Fitting a nanobody to a tryptophan-rich protein

A protein surface that mixes aromatic rings and aliphatic side chains with charged groups poses a double problem. A binder must cover the nonpolar parts closely, yet leave each nearby polar group with either a partner or access to water. The target here, a tryptophan-rich protein from Mastigocoleus, presents such a surface across its strands, loops and a stretch of helix. The structures that follow are computed rather than measured, so every effect on binding should be read as a prediction.

The target sequence, which may be one domain of the protein, is: MPKKQKYPHLLNSKWTSQKKIDGWRHFRVINRKNQSKWVYAEMVAACDPEVRFWINAQLLKDRSQWEAGWLSLREMHGGD

The starting binder, a nanobody, is: EVQLVESGGGLVQAGGSLRLSCVASGITKRTKPMAWYRQPPGNERDWVATIIYGLEYYADSVKGRFTVSRDNAKNTLYLQMNSLEPEDTATYYCWDIDNEIWGQGTLVTVSS

Predicted starting complex, target first:
């Protein structure tokens, strides 16, 4: 019996990095794959398809580095 | 062809330090994430640290003790390991997810 998929909402999810990655903060998961017991997500910058990379999906759980959704700087700093 | 070669392992006393290196050969992008994993004797391989464009991510068990870094000019990934504990004993691997390649590993043994 196949196990329930880890990270069932990962594909097409949107993320904001707390720091710029190659100039960008907004990313979308466009692909996923399993490697051993790990799930990897392919991230692409929202506005630059050439900025893309694979990460272990558990890194997205680090809320000091990632927030769910595409947040503006105002939203990151509390709305003012 | 991309190859990964780890080095720097050895025997060290608890509380000591080691610096591991992983040299990547072949064409690599400087924006490519690189990661360290480790496999303790008789156990599964576990994630240790990842570096992406200078952003550092760590497993809870090594936070504050280990530092991952990267020298893009030398295609080299480093892992500085401080305050080593016997539970850190493992074979340490670097990992290239894009090419799905592991290195051969370097053994770190921490004696009490």
């Amino acid at each position: 019996m196949p196990k329930k998929q880890k990270y069932p909402h990962l594909l097409n999810s949107k993320w904001t990095s707390q720091k710029k990655i190659d100039g960008w903060r907004h990313f979308r998961v466009i692909n996923r794959k399993n490697q051993s017991k790990w799930v990897y997500a392919e991230m692409v910058a929202a506005c630059d398809p050439e900025v893309r990379f694979w990460i272990n999906a558990q890194l997205l759980k680090d809320r000091s580095q990632w927030e769910a959704g595409w947040l503006s700087l105002r939203e990151m700093h509390g709305g003012d | 062809e991309v190859q990964l070669v780890e080095s720097g392992g050895g025997l060290v006393q608890a509380g000591g330090s080691l610096r591991l290196s992983c040299v990547a050969s072949g064409i690599t992008k400087r924006t490519k994430p690189m990661a360290w994993y480790r496999q303790p004797p008789g156990n599964e391989r576990d994630w240790v640290a990842t570096i992406i464009y200078g952003l550092e991510y760590y497993a809870d068990s090594v936070k504050g003790r280990f530092t991952v870094s990267r020298d893009n000019a030398k295609n080299t990934l480093y892992l500085q390991m401080n305050s080593l504990e016997p539970e850190d004993t493992a074979t340490y691997y670097c990992w290239d997810i894009d090419n799905e390649i592991w290195g051969q590993g370097t053994l770190v043994t921490v004696s009490s």

Residues are numbered sequentially along each chain, not by an antibody scheme. In the starting model, the binder's CDR1 loop meets target F53, CDR2 spreads from target K19 and I21 to L59 and W66, and CDR3 lies against target K33, Q35, Y40 and W54. The framework also takes part, notably through binder Y37 and W47. Each round makes one substitution in the parent sequence, meaning the best design so far, and is judged against it.

Round 1 makes the substitution Y53D in CDR2, where the tyrosine rests against target I21, D22 and F53. The variant ranks higher and becomes the parent sequence. The aspartate gives up the ring's broad contact and forms a hydrogen bond to the backbone of target D22. Placing one acid near another might seem unfavorable, but a backbone amide is a good partner for a carboxylate, and this bond may explain the gain.

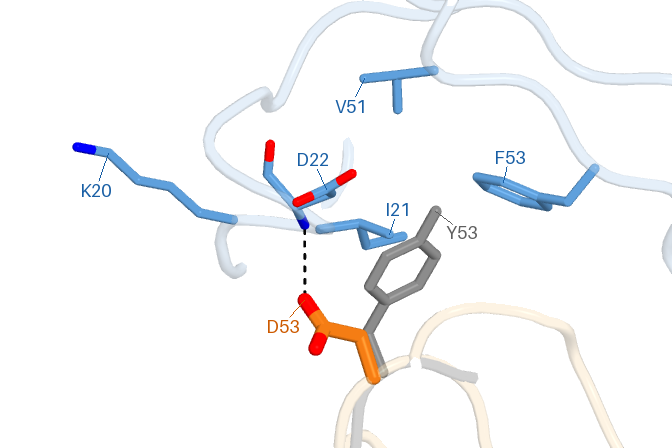
Binder Y53D near target I21, D22 and F53, with the old side chain in gray, the new one in orange and target residues in blue. The close-ups each come from a single predicted structure, whose polar contacts are dashed; the text goes by what most predictions agree on, which may be fewer bonds.

Round 2 tries L55T, also in CDR2. The leucine lies against target K19 and I21. Predicted affinity falls sharply, and the leucine is kept. The variant cannot be placed reliably on the target, so its contacts are unknown. Threonine is shorter and more polar, and probably covers the isoleucine and the hydrocarbon stem of the lysine less well.

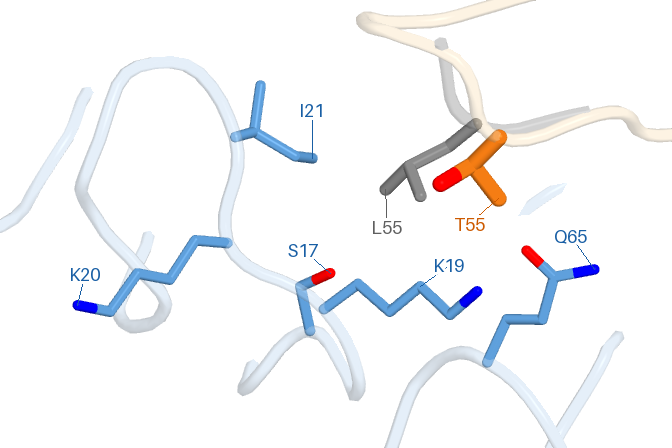
Binder L55T beside target K19, I21 and Q65.

In round 3, T50S removes a methyl group from a CDR2 threonine that touches target L59. The variant is far inferior by the score and is set aside. No dependable model of the complex emerges. Since serine retains the hydroxyl, the likely loss is the methyl group, either as a contact for the leucine or as a support for the local conformation.

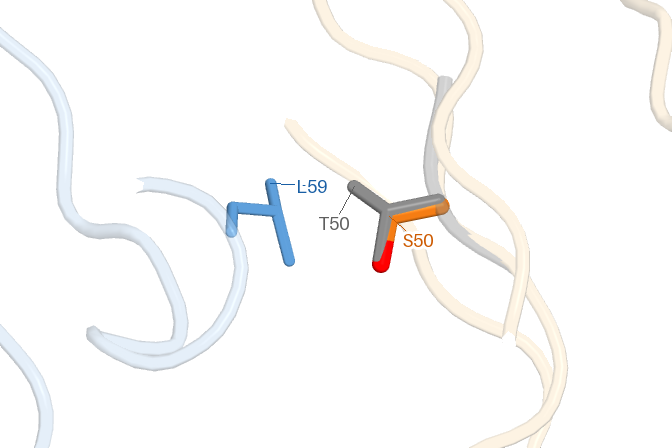
Binder T50S next to target L59, with the variant superimposed on the parent's pose.

Round 4 moves to CDR3 with E100R, replacing a glutamate that forms a salt bridge with target K33. This design ranks much lower, leaving the parent sequence unchanged. Its binding arrangement is uncertain, but the charges suggest a cause: an attractive pair has been exchanged for two positive groups.

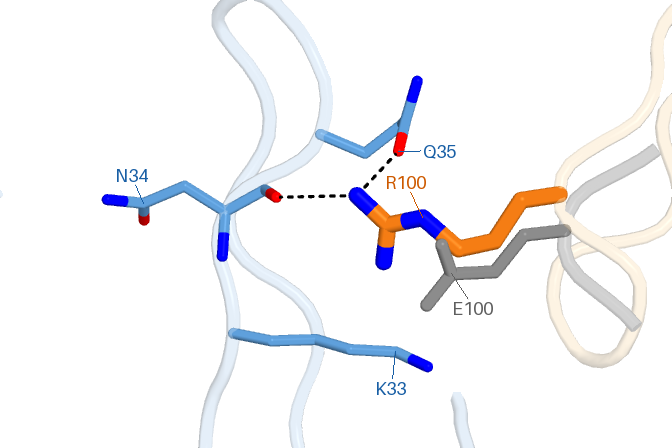
Binder E100R with target K33, N34 and Q35.

Round 5 substitutes the same partner of target K33 with an uncharged residue, E100L. Predicted affinity drops steeply, and the glutamate stays. Here too the complex is poorly defined. Leucine cannot repel the lysine electrostatically, so the two results together suggest that the acidic group itself is valuable.

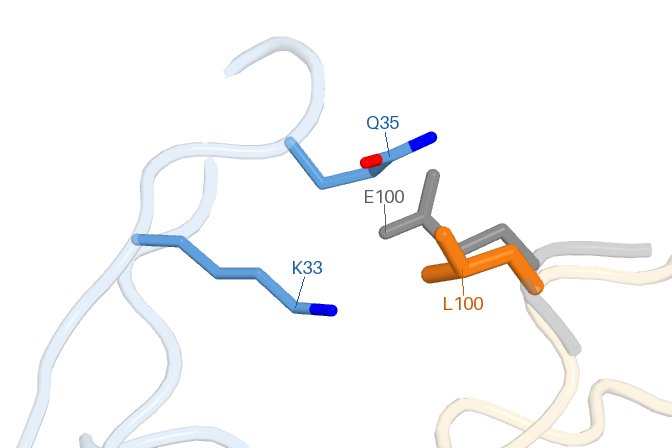
Binder E100L with target K33 and Q35.

Round 6 introduces I97Y in CDR3, where the isoleucine sits among target K33, Y40 and W54. By the score the variant is greatly inferior, and it is discarded. The prediction gives no trustworthy position for the new ring. A tyrosine may simply be too large for a space already bordered by aromatic side chains.

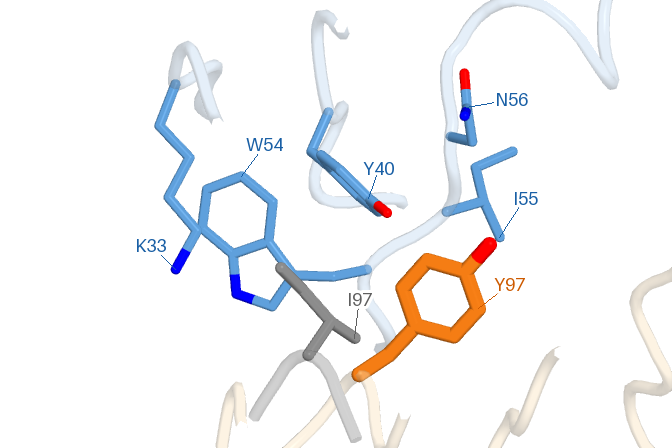
Binder I97Y among target K33, Y40 and W54, overlaid on the parent's pose.

Round 7 turns to CDR1 with P33I. The proline lies against the ring of target F53. The result ranks far below the parent sequence, which is retained, and no clear binding mode is found. Isoleucine is also nonpolar, so the proline probably offers something more specific, such as its compact shape or its restraint of the backbone.

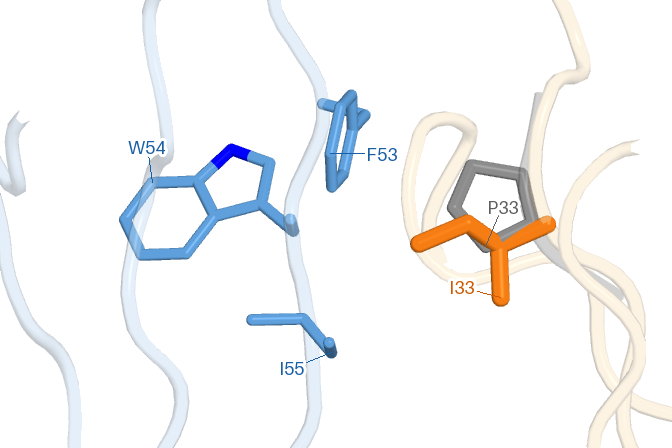
Binder P33I near target F53, W54 and I55.

In round 8, P33W puts a large aromatic group in place of that proline's contact with target F53. Predicted affinity falls a long way, and the proline remains. Aromatic rings can stack, but there is no reliable structure to show such pairing here. The indole may lack room, and the loop also loses the stiffness of proline.

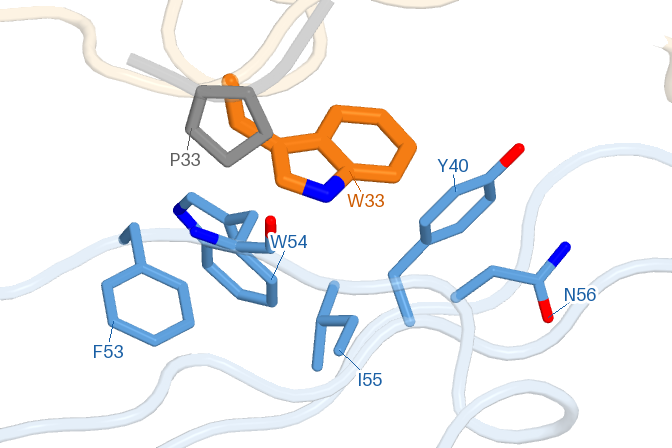
Binder P33W near target Y40, F53 and W54.

Round 9 makes the substitution W95F in CDR3. The tryptophan contacts target Q35 and Y40 and forms a hydrogen bond to Y40. The variant ranks much lower and is not kept. Its placement on the target is unresolved. Phenylalanine is smaller and lacks the indole NH, so either lost surface or the lost hydrogen bond could be responsible.

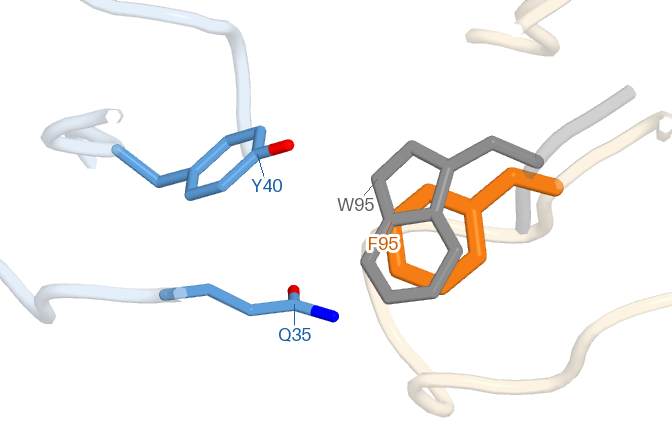
Binder W95F beside target Q35 and Y40.

Round 10 tests P33L, again at the CDR1 contact with target F53. It proves far inferior by the score, and the parent sequence stands. As with isoleucine and tryptophan, the model settles on no convincing complex. Three differently shaped hydrophobic residues give the same result, which supports a need for small size or for proline's backbone geometry without distinguishing the two.

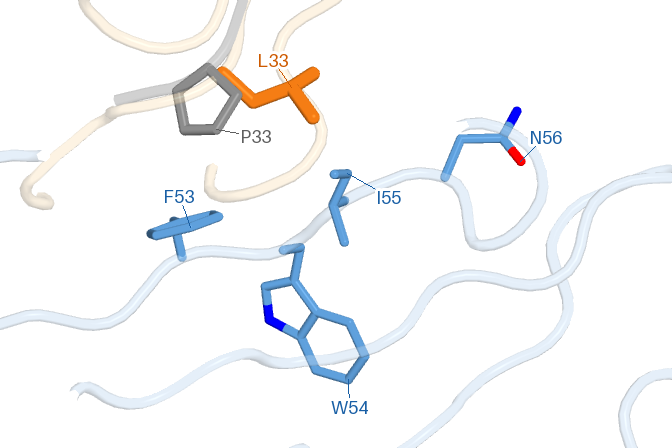
Binder P33L near target F53, W54, I55 and N56.

Round 11 exchanges one isomer for another with I97L, at the position touching target K33, Y40 and W54. A large fall in predicted affinity follows, so the isoleucine is retained. No new contacts can be read with confidence. Because the two residues have about the same volume, shape is the likely issue: isoleucine branches at the beta carbon, next to the backbone, whereas leucine branches one carbon farther out.

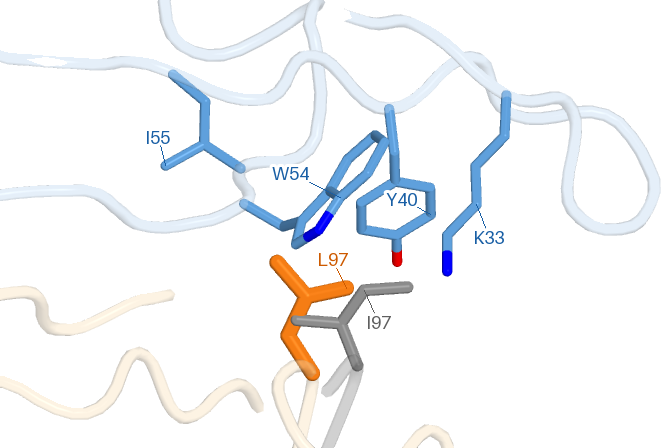
Binder I97L among target K33, Y40 and W54, shown in the parent's pose.

In round 12 the substitution is I52E, at a CDR2 isoleucine in contact with target F53. The design ranks far lower and is dropped. Its orientation on the target is doubtful. A carboxylate pressed against a phenyl ring would lose water without gaining a good partner, which is a plausible source of the penalty.

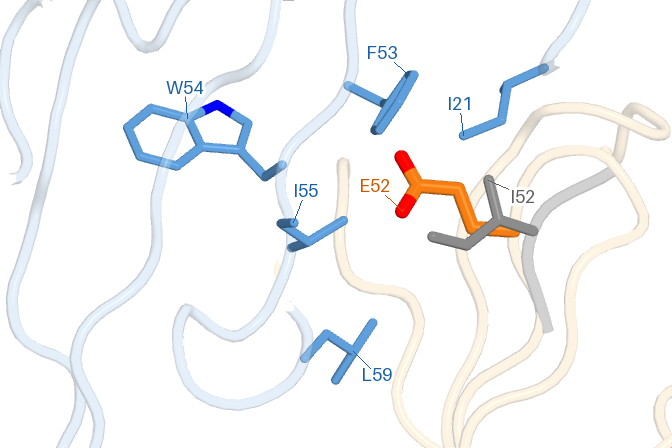
Binder I52E near target I21, F53 and I55, superimposed on the parent's pose.

Round 13 tries W95L, replacing the tryptophan that touches target Q35 and hydrogen bonds to target Y40. Predicted affinity is much reduced, and the parent sequence carries on. The variant yields no reliable complex. Leucine shares with phenylalanine both a smaller surface and a side chain unable to form hydrogen bonds, so both explanations remain open.

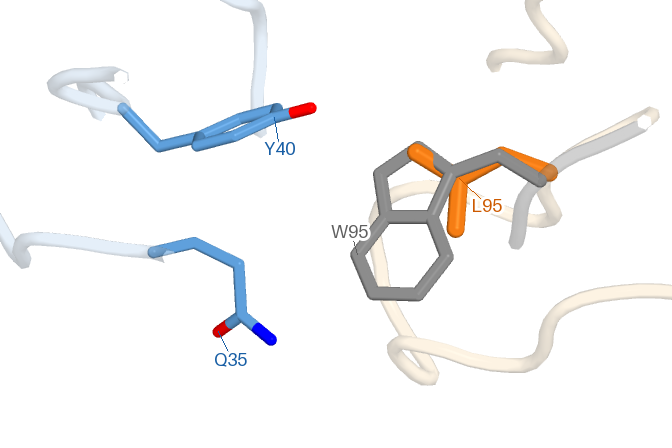
Binder W95L beside target Q35 and Y40, overlaid on the parent's pose.

Round 14 makes D53R, changing the aspartate that bonds to the backbone of target D22. The variant is markedly inferior by the score, and the aspartate stays. In the model, arginine lies against target I21 and D22 and forms a salt bridge with D22. However, the backbone hydrogen bond is gone, and binder T31 loses its own contact with D22. An exposed ion pair made by a flexible side chain apparently does not repay these losses.

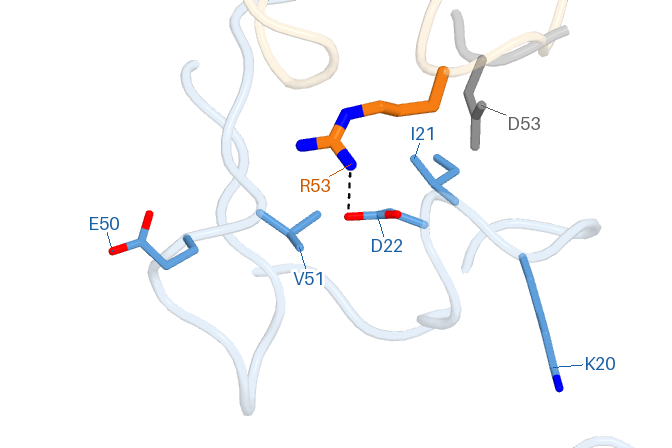
Binder D53R near target K20, I21 and D22.

Round 15 introduces W95Q, putting an amide where the indole meets target Q35 and bonds to target Y40. Predicted affinity rises, and this variant, carrying Y53D and W95Q, becomes the parent sequence. Glutamine loses the ring's packing but preserves a hydrogen bond to Y40. Nearby, binder I97 gains contact with target I55, and binder D98 bonds to the backbone of target W54. In exchange, I97 leaves target K33, and a backbone hydrogen bond between binder R45 and target K37 disappears. Tryptophan and glutamine can both bond to the tyrosine, while phenylalanine and leucine cannot, so that bond seems to matter more than bulk. The slimmer residue may also let CDR3 settle closer to the target strand.

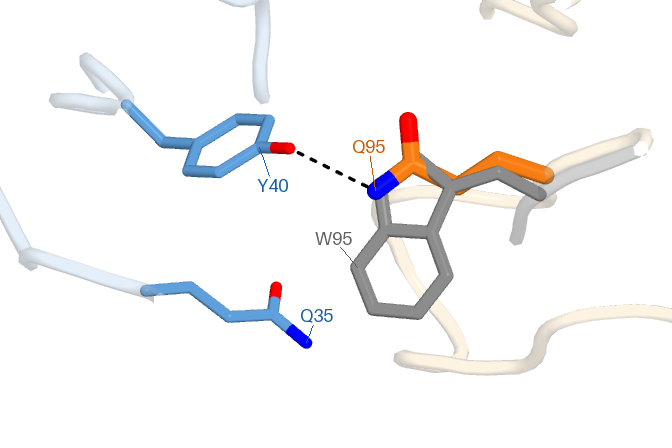
Binder W95Q beside target Q35 and Y40.

Round 16 tests I97T, at an isoleucine that now touches target Y40, W54 and I55. The variant ranks higher, and the substitution joins the parent sequence. Threonine still lies against Y40 and W54 but no longer reaches I55, and the salt bridge from binder E44 to target K37 is lost. These contacts do not explain the gain. Threonine does keep the beta branch that leucine and tyrosine lack, consistent with a preference for that shape, although those two were tested while binder position 95 was still tryptophan.

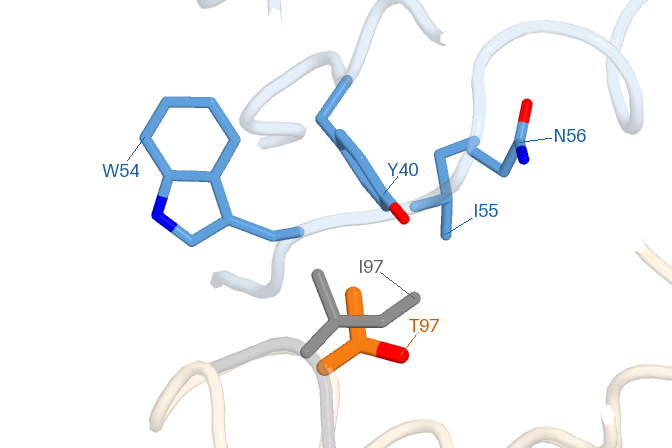
Binder I97T among target Y40, W54 and I55.

Round 17 applies L55T to this newer parent sequence, in which the leucine still rests on target K19 and I21. Predicted affinity falls, though less steeply than in round 2, and the leucine is kept. The threonine only grazes target K19 and Q65 and misses I21. Binder E44 regains its salt bridge with target K37, and binder E100 gains packing against target K33, but these changes seem not to offset the missing nonpolar contact.

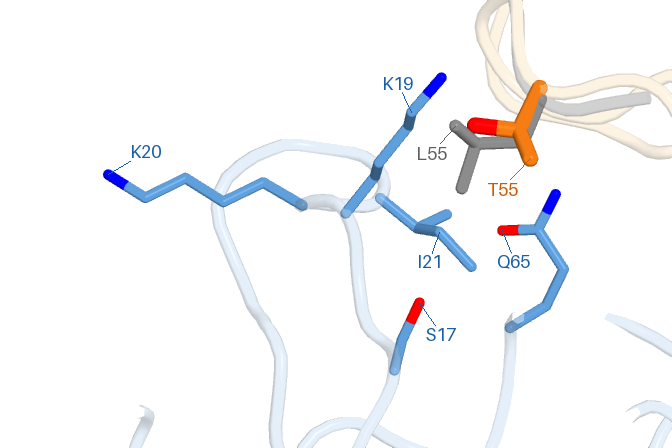
Binder L55T with target S17, K19, I21 and Q65.

The best design overall is that of round 16, which combines Y53D, W95Q and I97T. It ranks far above the starting nanobody, and its interface is predicted with confidence.

Its sequence is: EVQLVESGGGLVQAGGSLRLSCVASGITKRTKPMAWYRQPPGNERDWVATIIDGLEYYADSVKGRFTVSRDNAKNTLYLQMNSLEPEDTATYYCQDTDNEIWGQGTLVTVSS

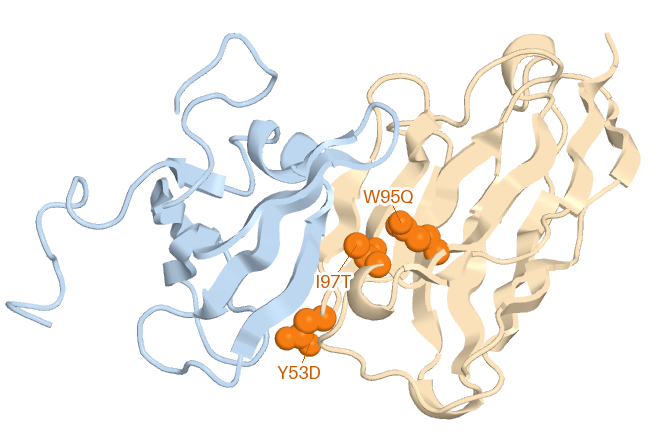
The whole final complex, with the target in pale blue, the binder in pale orange and the side chains that differ from the start as orange spheres.

For this target, the predictions favor closely fitted nonpolar contacts in CDR1 and CDR2: binder P33 and I52 against target F53, the methyl-bearing T50 against target L59, and L55 reaching target K19 and I21. The modeled interface also includes binder Y37 bonding to target Y40 and N56, binder D46 pairing with target K37, and binder W47 and Y57 around target L59, although no substitution tests these.

Around those contacts, the predictions favor well-placed polar groups. In the binder, position 53 does best with an aspartate bonded to the backbone of target D22, and position 95 with a hydrogen-bonding partner for target Y40, preferably glutamine. Position 97 suits a compact, beta-branched residue against target Y40 and W54, and position 100 a glutamate facing target K33. The changes to avoid, by the same predictions, are larger hydrophobic residues at binder position 33, trimming at 50 or 55, an acid at 52, arginine at 53, purely nonpolar side chains at 95, leucine or tyrosine at 97, and loss of the negative charge at 100.